# Mutating a minibinder against a MarR family regulator

The target was a MarR family winged helix-turn-helix transcriptional regulator from Actinomycetes.

Target sequence: MTVSSREPLIDLIESALHITRGLETRKFDDPRIVELTPVERLVIQYLERTPGASLHDVAAEVNLQVSNASAAIKRLVDVGLVERERDPEDGRRMILSLTRRAAENLGRVHEEWLRVVDGAGLEDVDVEVALRVLRSLDGWIAANRRATQPT

Starting binder: SREEIKREYRRRFDALYRRFQALQQRLQALRAQLAAAGGNDPAIQAQIDAVKDQIQAVFDQEDELYKQYKAAIQ

Predicted structure:
């Protein structure tokens, strides 16, 4: 009898999805935190790397229709985490940047995540290996998404 | 009880957040008025600056409230 074993790569991917769900369902202890959807978090991360990006830049990076990206941006402006300004070089263009409050909010979220996982007993070397694997998967998936998108 | 204290403070945080939301909506409306006026209107700009100051005051109050909250649930 051949015993079928689960692929470690599939287990890794499913574990990442479970971690995300586990963190999303947890209430934050700090009442100052503005909760973000996964899409809003990706927008924040992109703008952290690319201040002054346009709406279309954001929509392309997070793989959203422009209207859905616009809705996420509007909420982020409404909650004070993103600013929308006219491009000083082209007054017909709007550019996006993070507010100081966005950095504060992200730091508060990260502090709570670290508290949640503090008891897991993780070794730094194992975390570094896992991070390299996750970054490789993320980069590959992103590259294949862009390469296969129709114009 | 600790849970009653948390609920009372949450209501106060929610009140500050609603004040922020109202100010943020006014700021966005003023920025639209400034753009419609051609981007250079000192009276509209002064109102924008005043609303920004009021928003900062709300965040300062939020941080002070947070210090009180932490002490109360300790």

Every structure and every effect on binding described here was predicted by computer rather than measured.

1. With p.Glu62Trp in the binder's second helix, the baseline (at this point the starting binder) was predicted to remain much the better binder. Glu62 had rested against the target's Arg32 and formed a salt bridge with its Arg101. The mutant could not be placed reliably on the target, probably because a bulky, neutral ring is a poor substitute for a carboxylate between arginines.

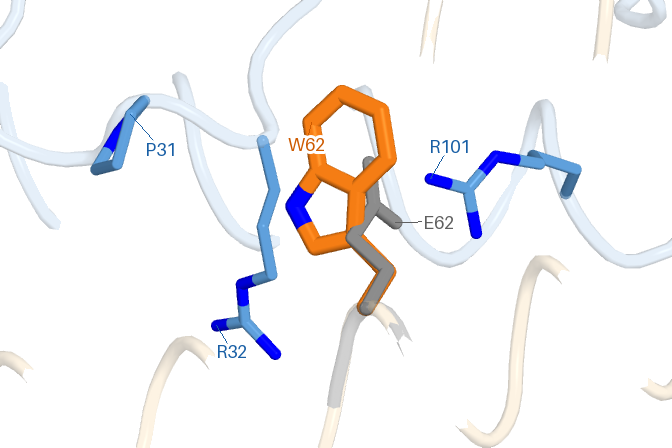
p.Glu62Trp laid onto the earlier pose near Pro31, Arg32 and Arg101, with the old side chain gray, the new one orange and target residues blue. Dashes in these pictures mark polar contacts in a single prediction; the discussion ignores those that don't recur across predictions.

2. Carrying p.Gln24Met, p.Ala35Tyr and p.Tyr69His, the binder was predicted to be severely impaired relative to the baseline. In the first helix, Gln24 had hydrogen-bonded to the backbone of target Val77 and touched Asp78, while Ala35 only grazed Arg86. Tyr69, in the second helix, had lain against target Pro31. Methionine lacks glutamine's amide, but with three mutations and no trustworthy pose, the cause remained open.

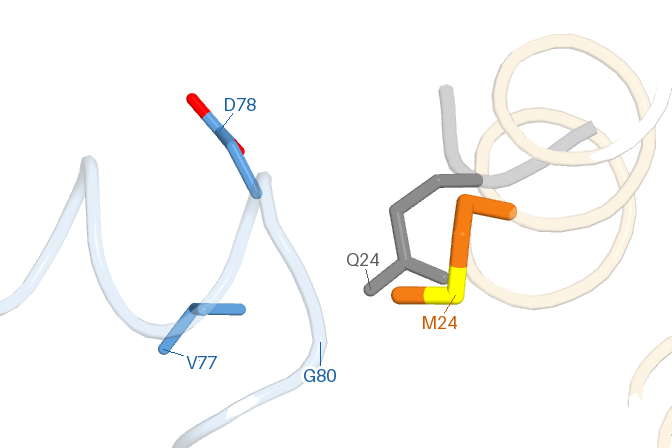
p.Gln24Met beside target Val77, Asp78 and Gly80.

3. The design with p.Tyr17Trp, p.Phe20Val and p.Tyr69Trp was a predicted regression from the baseline. In the first helix, Tyr17 had just brushed target Val79, whereas Trp17 lay against Arg32 and Ile33. Nearby, Val20 hardly reached Val79, which Phe20 had covered, and Gln24 lost its hydrogen bond to the target backbone. Trp69 kept the contact with Pro31. The losses around Val77 and Val79 may have outweighed the new packing.

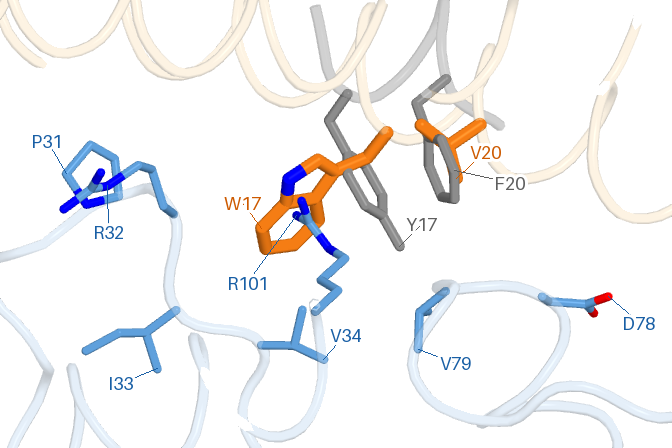
p.Tyr17Trp and p.Phe20Val with target residues including Arg32, Ile33, Asp78 and Val79.

4. With p.Gln28His applied, predicted binding fell far below the baseline. Gln28, in the first helix, had packed against target Val77, but histidine made only glancing contact with Val77 and Asp78. Its flat, rigid ring may have fitted the valine less well than a flexible chain did.

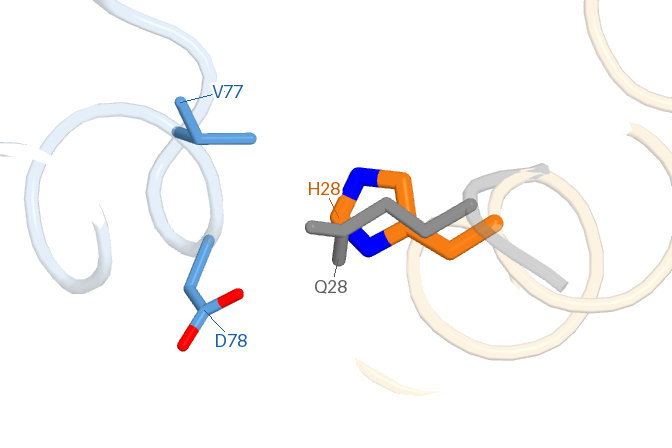
p.Gln28His next to target Val77 and Asp78.

5. After p.Glu62Asp, the baseline was still expected to be the better binder by a wide margin. No dependable pose emerged, even though the negative charge was kept. Aspartate is one methylene shorter than glutamate and less suited to a helix, so bridging to target Arg101 while lying against Arg32 probably required reach as well as charge.

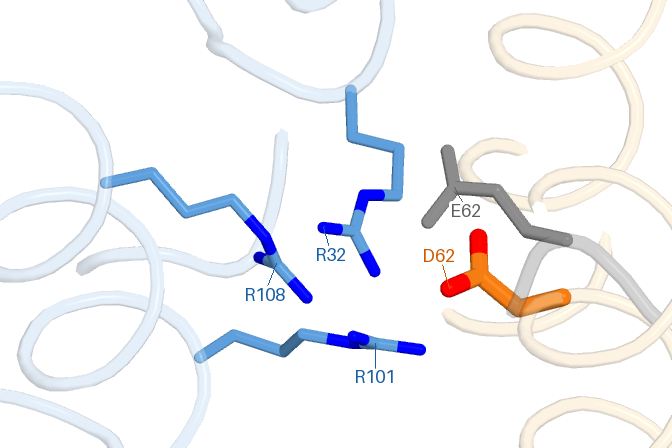
p.Glu62Asp among target Arg32, Arg101 and Arg108.

6. Carrying p.Gln24Tyr, the binder was predicted to be much weaker than the baseline, and its placement on the target became uncertain. Gln24's slim amide had reached the backbone of target Val77 next to Asp78. Tyrosine can also hydrogen-bond, but its hydroxyl sits at the end of a large ring and presumably could not adopt the same geometry.

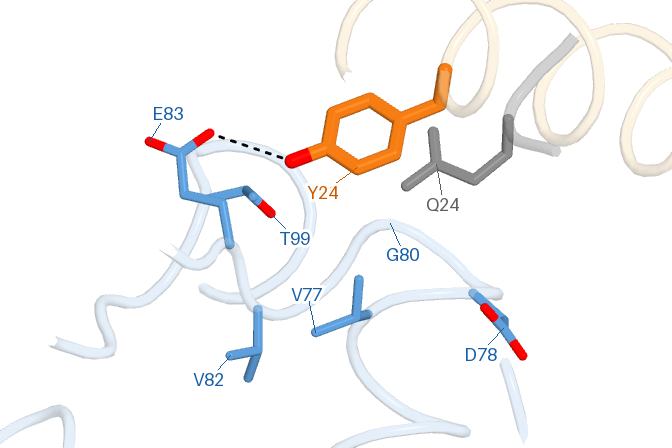
p.Gln24Tyr with target residues including Val77, Asp78 and Gly80.

7. The combination of p.Arg10Asp, p.Gln28Ile and p.Ala35Trp, all in the first helix, was a predicted improvement and became the baseline. Alanine had scarcely reached target Arg86, but Trp35 lay against Arg86 and Met94 and made a backbone hydrogen bond with Arg86. A broad indole suits the long side chains of arginine and methionine. Ile28 kept the contact with target Val77, now with a hydrophobic side chain, and position 10 had no lasting target contact before or after. Trp35 was the most visible change, though its share could not be separated from the others.

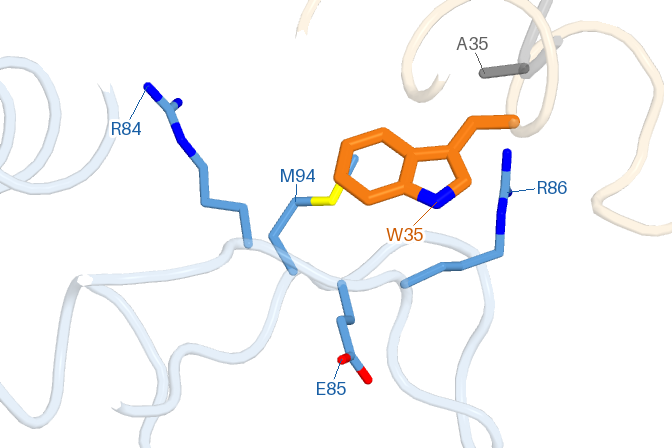
p.Ala35Trp beside target Arg84, Glu85, Arg86 and Met94.

8. With p.Arg31Phe, p.Glu62Pro and p.Asp63Glu applied, predicted binding dropped sharply from the baseline. The binder's Arg31, in the first helix, had formed a salt bridge with target Glu83. Glu62 had paired with target Arg101, and its neighbour Asp63 with Arg32 and Arg108. The mutations removed charge from both helices and introduced a helix-disrupting proline. No reliable pose remained to show which mattered most.

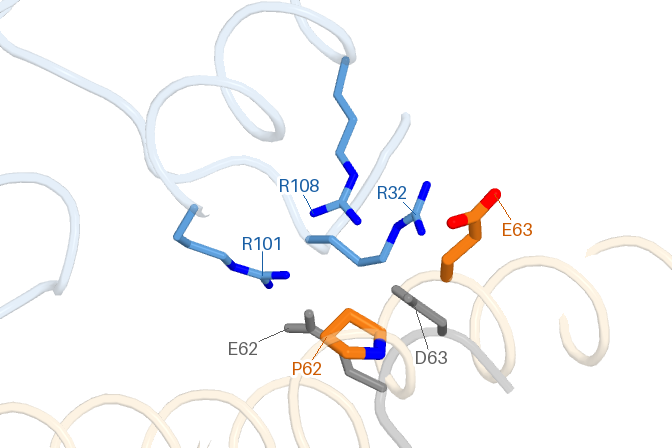
p.Asp63Glu and p.Glu62Pro laid onto the earlier pose near target Arg32, Arg101 and Arg108.

9. Once p.Tyr17Arg was made, the baseline was predicted to be outperformed, and this design replaced it. Tyrosine had only skimmed target Val79, whereas arginine hydrogen-bonded to the backbone of Pro31 in a target loop. Its long chain and hydrogen-donating tip suit an exposed backbone carbonyl, which plausibly explained the gain from this single mutation.

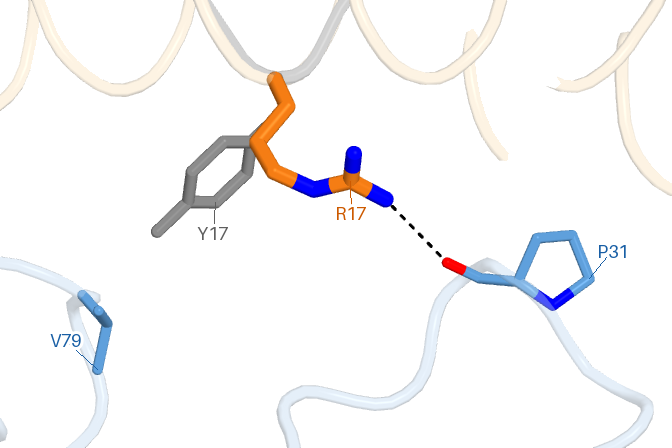
p.Tyr17Arg with target Pro31 and Val79.

10. Carrying p.Phe59Asn in the second helix, the binder was greatly impaired in predicted binding compared with the baseline. Phe59 had lain against target Arg101, which the small, polar asparagine hardly reached. The binder's Phe20 picked up contact with that arginine, but Glu62 lost its salt bridge to it. The ring at position 59 may therefore have helped hold Arg101 in place for Glu62.

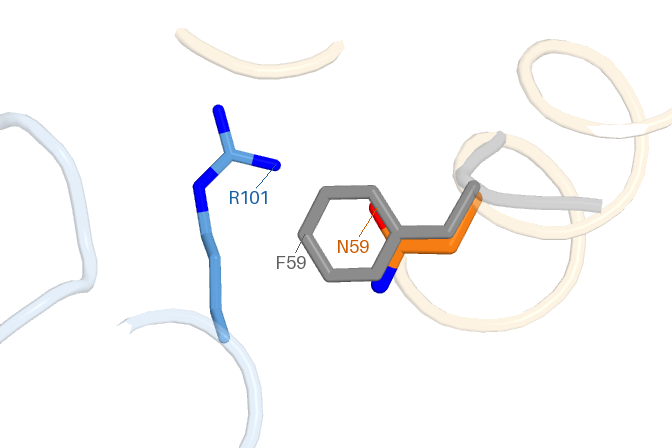
p.Phe59Asn beside target Arg101.

11. The design with p.Glu8Asp, p.Asp10Arg and p.Trp35Ala was a predicted step back from the baseline. Positions 8 and 10, early in the first helix, made no steady contact with the target in either form. Trp35 had by now spread across target Arg86, Gly91, Arg92 and Met94, with its backbone hydrogen bond to Arg86, and alanine left only a faint touch on Arg86. Arg17 gained a hydrogen bond to the backbone of target Ile33. Losing the indole was the likeliest cause, although it was not tested alone.

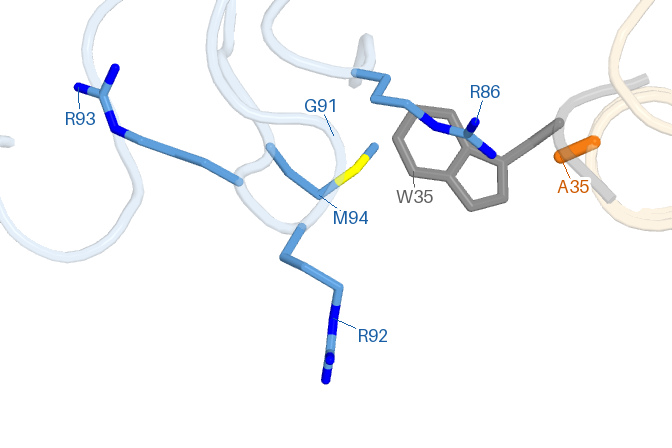
p.Trp35Ala with target Arg86, Gly91, Arg92, Arg93 and Met94.

12. With p.Gln25Met, p.Phe59Leu and p.Glu62Ala applied, predicted binding was heavily reduced from the baseline, and the binder sat differently on the target. Gln25, in the first helix, had hydrogen-bonded to target Asp78, but methionine made no stable contact. Leu59 touched target Val34 and Arg101, while Ala62 lost the salt bridge and only grazed Arg32. Stripping polar anchors from both helices may have let the binder slide.

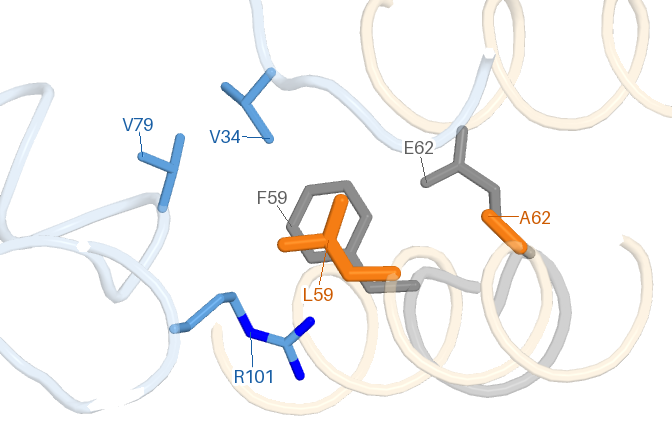
p.Phe59Leu and p.Glu62Ala, with the old binder laid onto the new pose near target Val34, Val79 and Arg101.

13. After p.Phe20Tyr, p.Ile28Leu and p.Phe59Leu, the baseline remained by far the better predicted binder. Tyr20 left target Val79 for Gly80 and Arg101, hydrogen-bonding to the Gly80 backbone. Leu28 only skimmed Val77 and Arg84, while Leu59 stayed against Arg101. The binder's Gln56 gained a hydrogen bond to target Arg100, but Gln24 traded its Val77 bond and Asp78 contact for a contact with Gly80, and Trp35 came off Met94. Arg17 also ended up near the like charge of target Arg101. These conservative mutations together seemed to pull the first helix out of register.

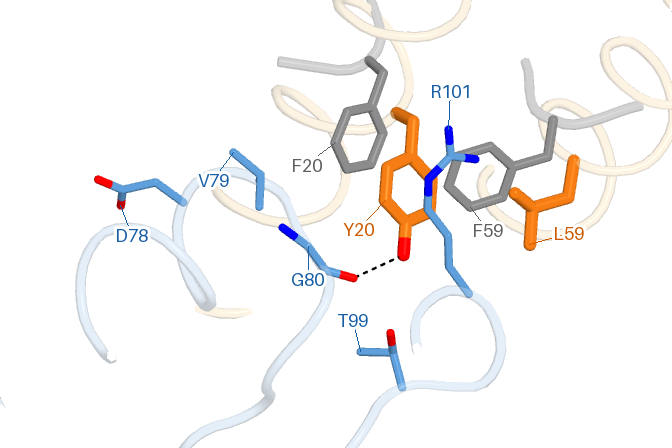
p.Phe20Tyr and p.Phe59Leu with target residues including Val79, Gly80 and Arg101.

14. Carrying p.Gln24Met alone, the binder was predicted to be far weaker than the baseline. Methionine still touched target Asp78 but could not make the hydrogen bond to the Val77 backbone. Gln25 also lost its bond to Asp78, and Ile28 came away from Val77. Together with the tyrosine result, this suggested that Gln24's amide positioned this stretch of helix.

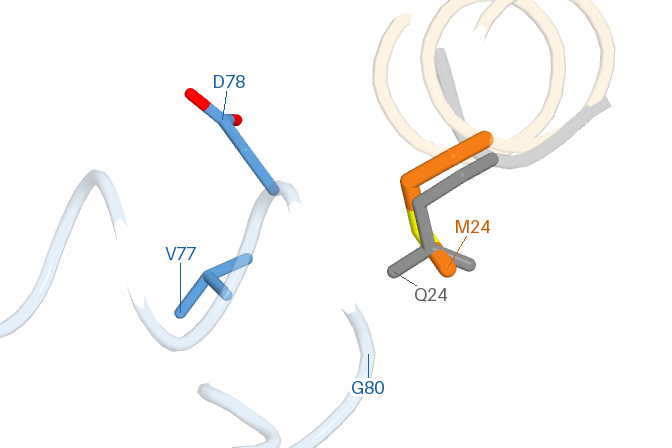
p.Gln24Met near target Val77, Asp78 and Gly80.

15. The p.Phe20Glu design was a large predicted regression from the baseline. Glutamate hardly touched target Val79, where the phenyl ring had rested. Gln24 lost its hold on target Val77 and Asp78, and Gln25 its bond to Asp78. A carboxylate is a poor partner for valine, and the nearby Asp78 may have repelled it.

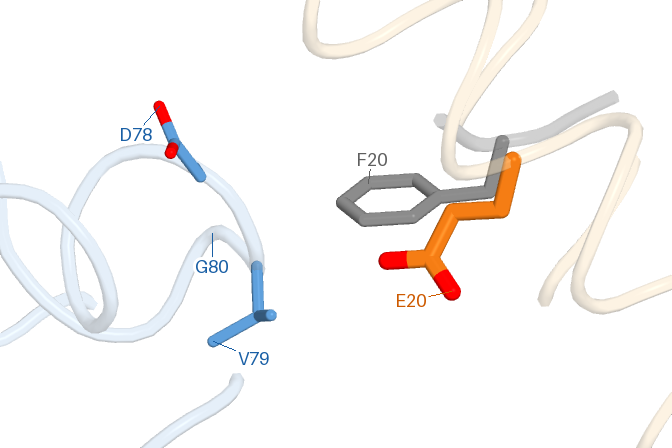
p.Phe20Glu beside target Asp78, Val79 and Gly80.

16. With p.Arg17Phe applied, predicted binding was reduced relative to the baseline. Phenylalanine settled against target Val79 but gave up the hydrogen bond to the Pro31 backbone. As with the original tyrosine, a ring here appeared to be worth less than arginine's polar contact.

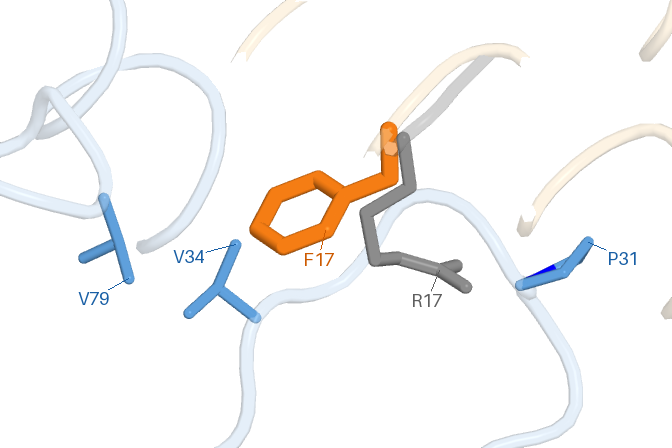
p.Arg17Phe with target Pro31, Val34 and Val79.

The best design overall was design 9, which carried p.Arg10Asp, p.Tyr17Arg, p.Gln28Ile and p.Ala35Trp. It was predicted to bind better than the starting binder, with a confidently modelled interface.

Final binder: SREEIKREYDRRFDALRRRFQALQQRLIALRAQLWAAGGNDPAIQAQIDAVKDQIQAVFDQEDELYKQYKAAIQ

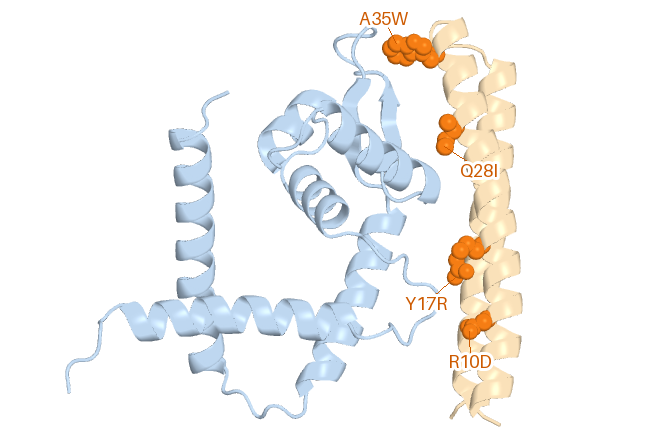
The final complex, with the target pale blue, the binder pale orange and the side chains that differ from the start as orange spheres.

On the binder's first helix, the predictions favored a long hydrogen-bond donor, arginine, at position 17 for the target's Pro31 backbone, and a nonpolar ring, phenylalanine, at 20 for Val79. They favored glutamine at 24 for the Val77 backbone, with Gln25 bonding to Asp78 alongside it. Isoleucine at 28 against Val77 and tryptophan at 35 against Arg86 and Met94 were favored as part of a group of mutations.

On the second helix, they favored phenylalanine at 59 and a full-length glutamate at 62, both meeting target Arg101. The final model also kept salt bridges from the binder's Arg31 to Glu83 and from its Asp63 to Arg32 and Arg108, with Phe13, Tyr66 and Tyr69 gathered around target Pro31, though none of these was tested alone.

The predictions argued against shortening or neutralizing Glu62, replacing the amide at 24, or putting a small polar residue at 59, an acid at 20, histidine at 28 or an aromatic ring at 17. New contacts elsewhere did not make up for losing the anchors at target Val77 and Arg101.